User: How can a small protein grip a surface where greasy side chains, which favor burial, lie among charged ones that need water or a partner? The target is a rhodanese domain-containing protein from Endozoicomonas, possibly just one domain of it, and the binder is an 83-residue minibinder.

Target: MFGTWFKDPRMMACALIMFSATALACDDASMGDRLAAYNQHYPAISYPALRKAMDAGEVFIIDSNKAETFSNGHLPGAYSLVDRDNLKNKLPTLKNYPIVVYCGGPQCPSWFAGADFAVAQGYTNIMHYKGGLKDWKEQGDTLASGKN

Starting binder: QPSLEEIIRILAEKHGIPIESIVADYDENKLTIRLENGNTIVLYYDEENDLLFDDDDDDDFSEQEFYFMMLIMYYFRRYRRAQ

Co-folded model of the target and the binder:
Amino acid sequence: MFGTWFKDPRMMACALIMFSATALACDDASMGDRLAAYNQHYPAISYPALRKAMDAGEVFIIDSNKAETFSNGHLPGAYSLVDRDNLKNKLPTLKNYPIVVYCGGPQCPSWFAGADFAVAQGYTNIMHYKGGLKDWKEQGDTLASGKN
Amino acid sequence: QPSLEEIIRILAEKHGIPIESIVADYDENKLTIRLENGNTIVLYYDEENDLLFDDDDDDDFSEQEFYFMMLIMYYFRRYRRAQ
């Protein structure tokens, strides 16, 4: 019997299981590092810099929100992550072309899915607009609406 | 393979985030996580794209709660890819 020979049941469970809820509990040591690397790897872009790049036609924008949110309002010219075929067909030929991913606002983690999609398609110049829809509205800028 | 609810409960326990309830709405592919501090996390599952989305509500999450949401989305995607 393993009794109380370990004071932390999660440590004992880690030693015994590879693919389970217990393995999930053990795997978190590297997760903080991965999330920090995500933030460091994907530089933030401010509203003024984003607006300038949009005005110059020098950025490709991925909306990482669910379909209903996209239909209700999205950044002008943004492509929806949930319309994968359209998104793939419109992606720029240059793999270092500036890609901006965004979602609802500073407390929205969904933009990671947009970034992961862009990386999976081979893109290397990916930024995130942390302010998202919330900041866009607070700036008083124009939203587009409708489905892709 | 752990279920999404199992992932959520394990992460909540590990990070000290008390959960009041987890309620599934299968018609809307929605999962509602009510926290004991009164905050609510709503997650939507897009079956066609195999994507999990948060709700864009105005809840004022702490840094730890935001980190919790990011972990849920990360582990959901990790375990979906392993299948």

Reply: It has to cover the nonpolar patches without stranding the charges. The starting binder presents its first two helices, two strands and nearby loops to that surface. Every structure and binding effect described here is computed, and none is measured.

User: Does the binder attach better after Tyr67Phe?

Reply: No, it is predicted to attach less well. Tyr67, in the binder's second helix, lies against target Gly32 and Leu35 and hydrogen-bonds to the Gly32 backbone. Phenylalanine keeps only the Leu35 contact, and the binder moves. The missing hydroxyl may have helped position the helix. The starting binder remains the working design.

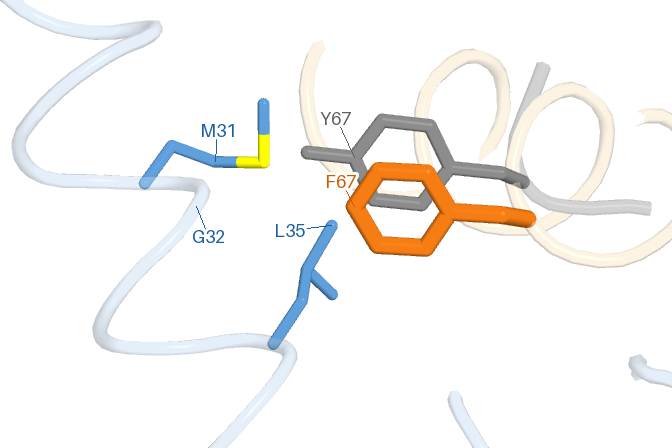
Tyr67Phe near target Met31, Gly32 and Leu35, with the old side chain gray, the new one orange and target residues blue. Each close-up shows one of several predicted models, with close polar atoms joined by dashes; a bond that most other predictions lack is treated as absent in the text.

User: What would you anticipate from Lys14Leu + Phe53Asp + Phe61Ser?

Reply: A predicted decline, with no reliable placement of the binder. Lys14, in the first helix, forms a salt bridge with target Asp28. The strand residue Phe53 covers target Ser64, Asn65, Lys66 and Val82, while the loop residue Phe61 meets target Gln107. A charge and two rings disappear together, so no single edit can be blamed.

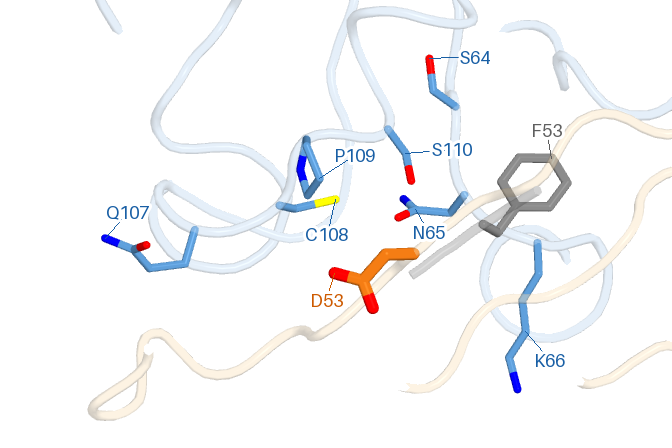
Phe53Asp with target Ser64, Asn65, Lys66 and Gln107 through Ser110.

User: How does binding shift, if at all, with Asn49Asp?

Reply: Predicted binding hardly shifts, and the edit is not kept. The binder's loop residue Asn49 hydrogen-bonds to target Val82 and Arg84. Aspartate holds neither, but the binder resettles and its Asp50 pairs with Arg84, perhaps compensating.

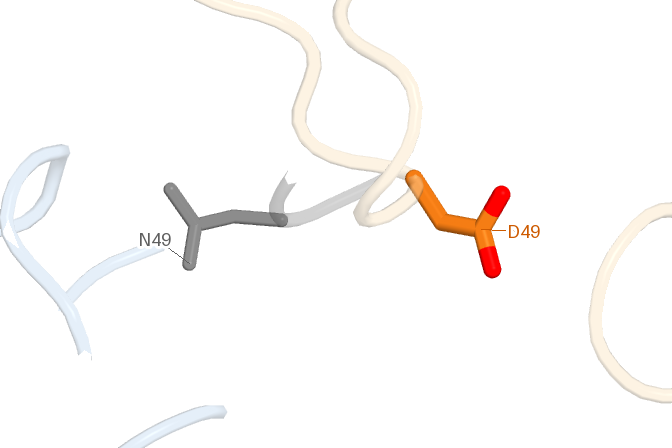
Asn49Asp, with the old binder laid onto the new pose and no target residue close enough to draw.

User: Does Ile7Met + Met69Glu + Tyr74Ser improve attachment?

Reply: No, predicted attachment is weaker, and the binder's position is uncertain. In the working design, Ile7 touches target Leu24, Met69 touches target Pro109, and Tyr74 lies along target Met31 and Arg34. Losing a ring and putting a charge near proline could both cost nonpolar contact, but their effects cannot be separated.

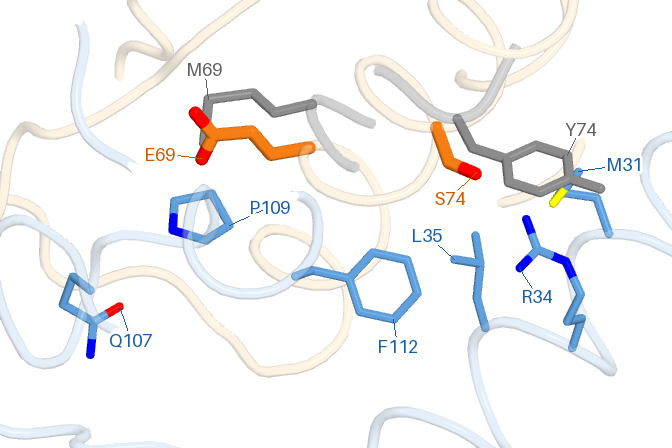
Tyr74Ser and Met69Glu with target Met31, Arg34, Leu35, Pro109 and Phe112.

User: What outcome would you expect from Arg77Leu?

Reply: A large predicted improvement. Arg77, in the second helix, forms a salt bridge with target Asp116. Leucine gives that up and nestles against target Phe112 and Ala113, while binder Tyr74 gains target Leu35 and Tyr38. Covering this nonpolar patch appears to be worth more than the ion pair. The working design now carries Leu77.

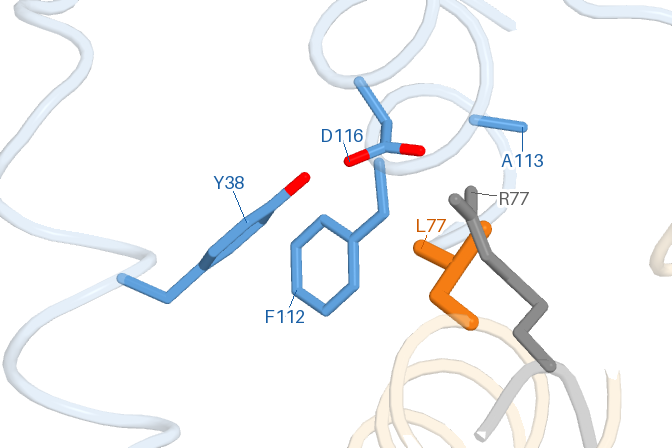
Arg77Leu among target Tyr38, Phe112, Ala113 and Asp116.

User: Which way does binding move with Phe66Leu?

Reply: Sharply downward in the prediction. Both side chains touch target Gln107 from the second helix, so the local contacts do not explain the size of the drop. The binder does move, and its His15 loses a hydrogen bond to target Asp28. Phe66 stays.

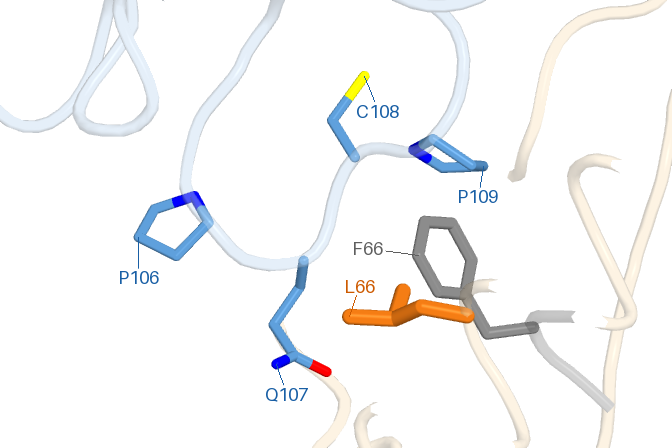
Phe66Leu beside target Pro106, Gln107, Cys108 and Pro109.

User: Is attachment any better after Tyr67Arg?

Reply: No, it is computed to be weaker. Binder Tyr67 rests on target Leu35, whereas arginine only grazes target Gly32. A flexible, charged side chain is probably a poor substitute for a ring against leucine.

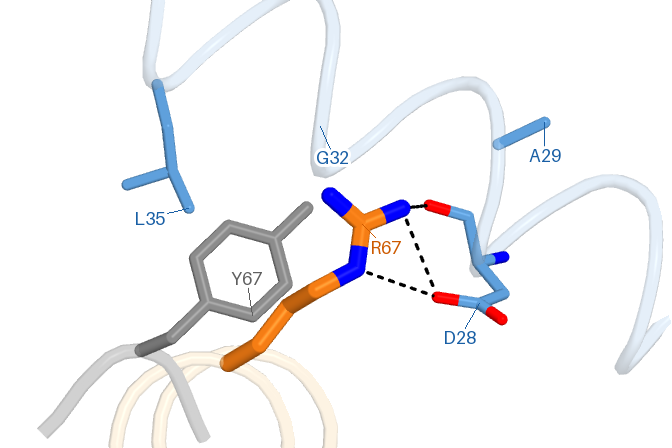
Tyr67Arg near target Asp28, Ala29, Gly32 and Leu35.

User: What do you anticipate for Tyr74Glu?

Reply: Essentially no predicted change. Tyr74, in the second helix, spans target Met31, Arg34, Leu35 and Tyr38. With the binder repositioned, glutamate hydrogen-bonds to Tyr38 and touches target Phe112, which may offset the lost ring here. The working design keeps tyrosine.

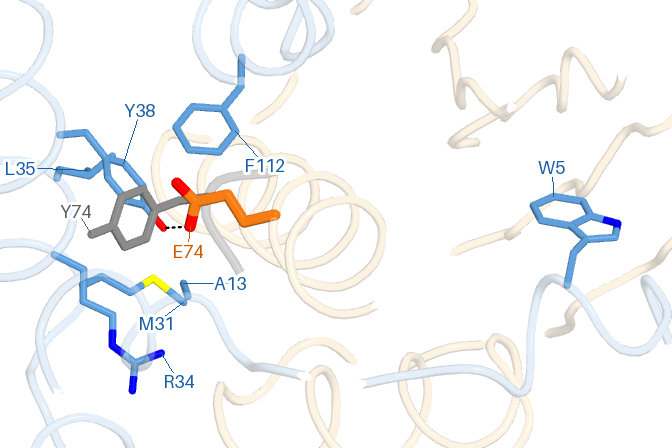
Tyr74Glu with target Met31, Arg34, Leu35, Tyr38 and Phe112.

User: Does binding shift with Phe53Asn?

Reply: It shifts downward in the model. The binder's ring covers target Ser64, Asn65, Lys66 and Val82, while asparagine ends up at target Pro109 and Ser110. Binder Leu51 also leaves target Leu81, suggesting that the ring holds this strand in place.

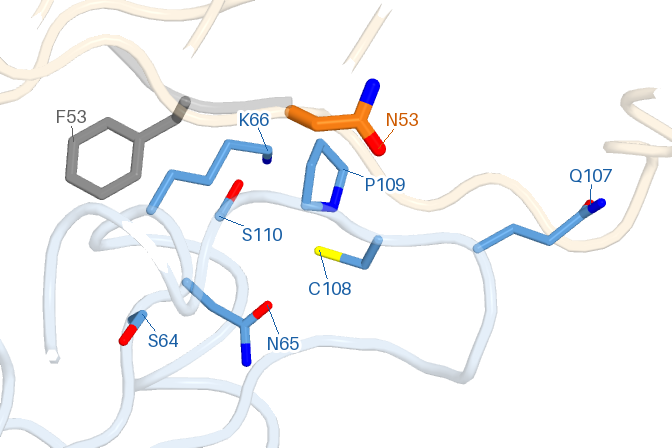
Phe53Asn with target Ser64, Asn65, Lys66, Pro109 and Ser110.

User: Does the binder hold on better with Met70Pro?

Reply: No, its predicted hold is far weaker, and no dependable complex emerges. Binder Met70 reaches target Leu35 and Phe112. Proline lacks both that reach and the backbone NH a helix needs, so it probably disturbs the second helix as well.

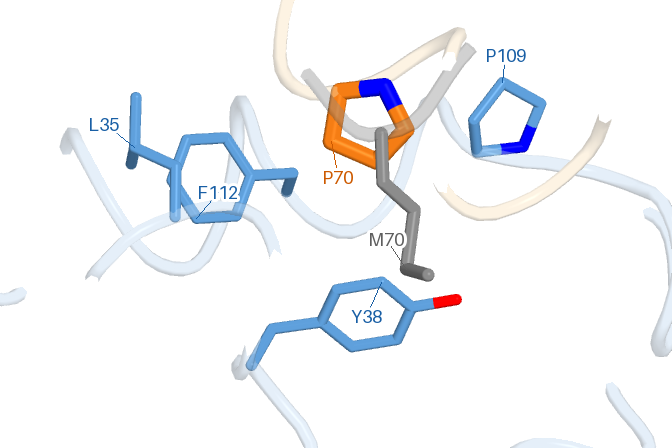
Met70Pro near target Leu35, Tyr38, Pro109 and Phe112.

User: What would you expect of Leu51Phe?

Reply: A decline in computed binding. Leu51, on the same binder strand as Phe53, meets target Leu81. Phenylalanine finds no lasting partner, and as the binder moves, its Asn49 loses hydrogen bonds to target Val82 and Arg84. The ring may be too bulky for this spot.

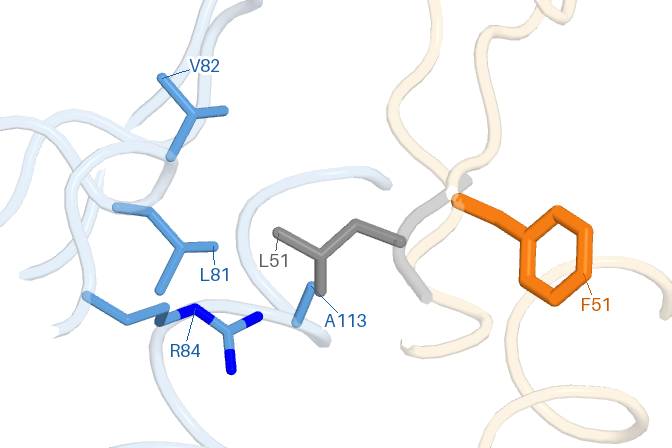
Leu51Phe near target Leu81, Val82, Arg84 and Ala113.

User: How does binding respond to Lys14Arg?

Reply: It shifts upward in the prediction. In the working design, Lys14 hydrogen-bonds to the backbone of target Ala25 and touches target Asp28 without a salt bridge. Arginine stays against Ala25 and does pair with Asp28, plausibly because its broad guanidinium group suits a carboxylate. Arg14 joins Leu77 in the working design.

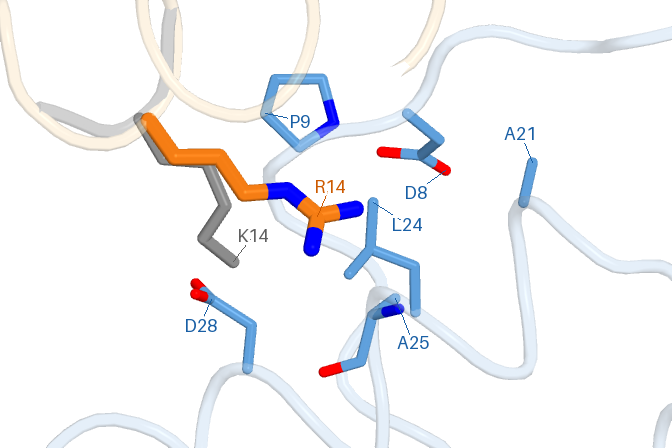
Lys14Arg beside target Ala21, Leu24, Ala25 and Asp28.

User: With Arg14 present, does Tyr67Arg improve attachment?

Reply: No, predicted attachment is much weaker. Binder residue 67 leaves target Leu35 and forms a salt bridge with target Asp28, while binder Arg14 loses its own bridge to that aspartate. The arginines may compete for it, and Leu35 again loses the ring.

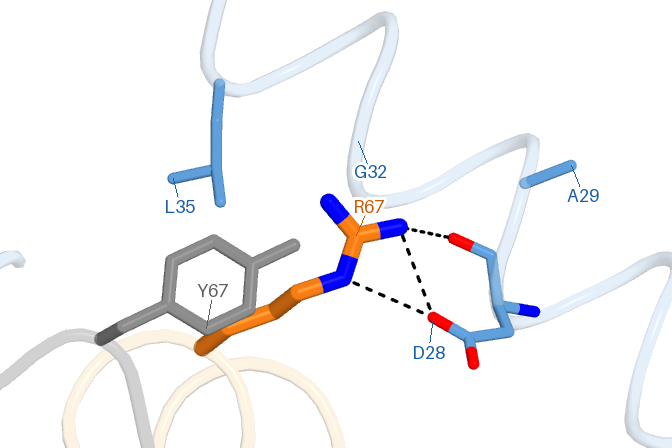
Tyr67Arg with target Asp28, Ala29, Gly32 and Leu35.

User: What outcome would Ile7Leu + His15Arg + Met73Glu bring?

Reply: A predicted improvement. In the first helix, Ile7 touches target Leu24 and His15 hydrogen-bonds to target Asp28, but neither replacement keeps a consistent contact. In the second helix, Glu73 retains methionine's contacts with target Pro109 and Phe112 and adds Ser110. The binder resettles, its Asp56 bonding to target Thr69 and its Arg14 reaching target Met31. No edit can be credited alone, and all three enter the working design.

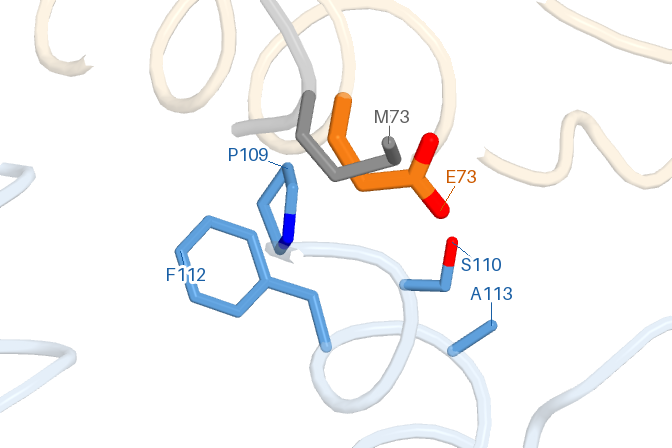
Met73Glu against target Pro109, Ser110, Phe112 and Ala113.

User: What happens to binding with Phe53Thr?

Reply: It falls steeply in the prediction, leaving the binder without a trustworthy position. Threonine suits a strand, but is probably too short to replace the ring across target Ser64, Asn65, Lys66 and Val82. As with asparagine, a small polar side chain seems insufficient.

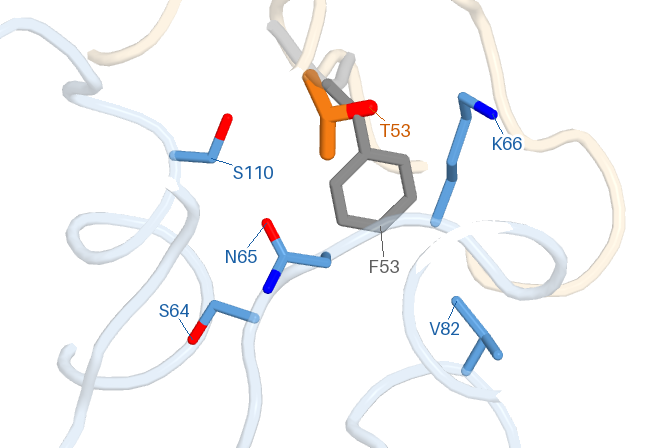
Phe53Thr laid onto the earlier design's pose, near target Ser64, Asn65, Lys66 and Val82.

User: Does the binder attach better after Gln1Met + Phe61Tyr + Phe76Met?

Reply: No, it is modelled as attaching far less well. Binder positions 1 and 76 have no persistent target partner before or after, and Tyr61 keeps phenylalanine's contacts with target Gln107, so these contacts leave the drop unexplained. The binder does move, its Asp54 losing a backbone hydrogen bond to target Ser110 and its Asp56 losing one to target Thr69.

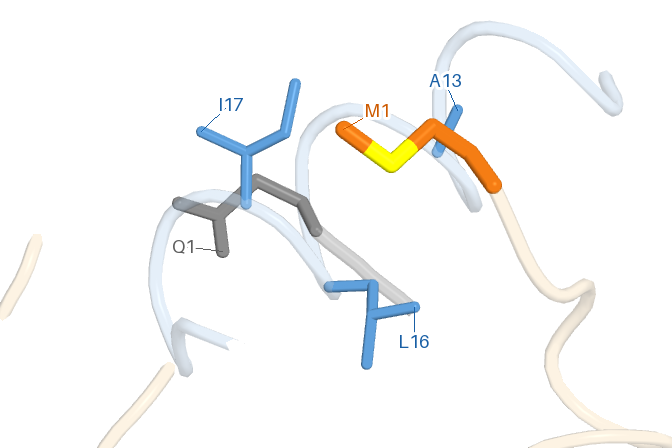
Gln1Met, with the old binder laid onto the new pose, near target Ala13, Leu16 and Ile17.

User: What would you anticipate from Met70Arg + Tyr75Gly + Arg78Gln?

Reply: A large predicted decline, with no credible docking arrangement. All three sit in the binder's second helix. Met70 touches target Leu35, Pro109 and Phe112, Tyr75 meets target Met31 and Arg34, and Arg78 pairs with target Asp116. A charge in a greasy patch, a helix-loosening glycine and a lost ion pair could each contribute.

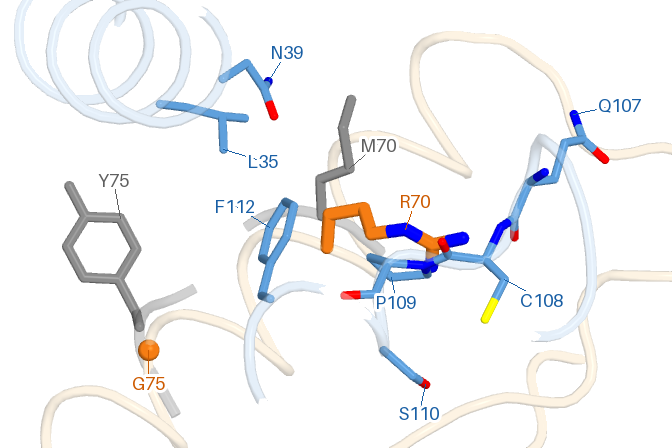
Met70Arg and Tyr75Gly laid onto the earlier design's pose, with target Leu35, Asn39, Pro109 and Phe112.

User: How does binding shift with Tyr74Glu in the present working design?

Reply: Downward, according to the prediction. Binder Tyr74 now covers target Arg34, Leu35, Tyr38 and Phe112. Glutamate pairs with Arg34 and hydrogen-bonds to Tyr38 but leaves Leu35 and Phe112. In the earlier, neutral trade it gained Phe112, which may explain the difference. Tyrosine stays.

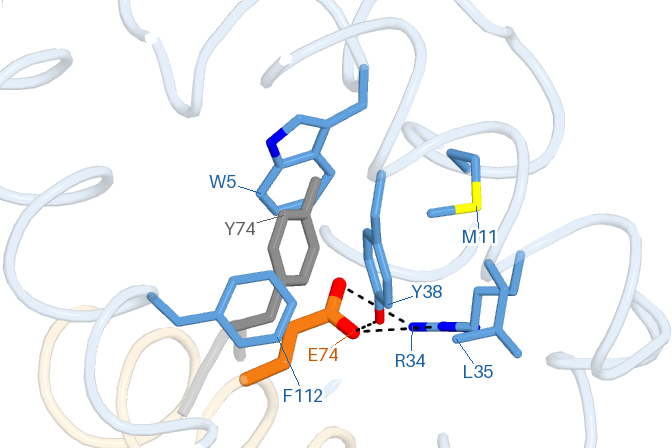
Tyr74Glu with target Arg34, Leu35, Tyr38 and Phe112.

User: Which design is best overall?

Reply: The one carrying Ile7Leu + Lys14Arg + His15Arg + Met73Glu + Arg77Leu. It is predicted to bind far better than the starting binder, and its interface is modelled with confidence.

Final binder: QPSLEELIRILAERRGIPIESIVADYDENKLTIRLENGNTIVLYYDEENDLLFDDDDDDDFSEQEFYFMMLIEYYFLRYRRAQ

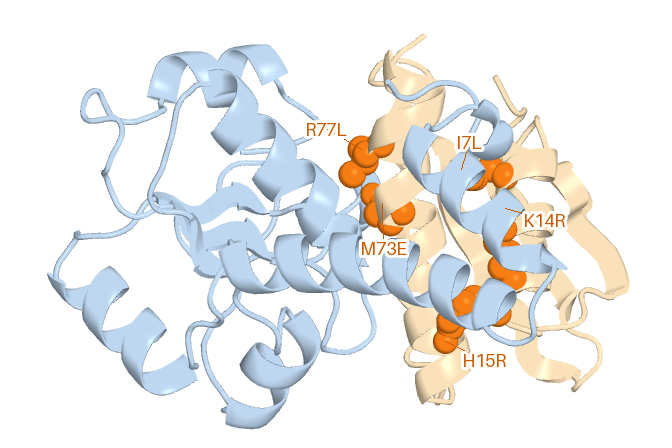
The whole final complex, with the target pale blue, the binder pale orange and side chains that differ from the start as orange spheres.

User: What does this target want from a binder?

Reply: The predictions favor a helix that covers target Leu35, Pro109, Phe112 and Ala113 with substantial nonpolar or aromatic side chains. On the binder, that means leucine at 77, methionine at 70, and tyrosine at 74 and at 67, where the hydroxyl can reach the target backbone. Phenylalanine is preferred at 66. The neighboring strand needs a ring at 53, by target Lys66 and Val82, and favors leucine over phenylalanine at 51.

Polar contacts surround this core: binder Asp54 with target Ser110, binder Asp56 with target Lys66 and Thr69, and binder Arg78 with target Asp116. Arginine is favored over lysine at 14, though its final contact is with target Met31, and glutamate is accommodated at 73.

The predictions argue against small polar residues at 53, proline within the second helix, and arginine at 67 or 77. Here, a salt bridge tends to be a poor trade when it leaves the target's nonpolar surface uncovered.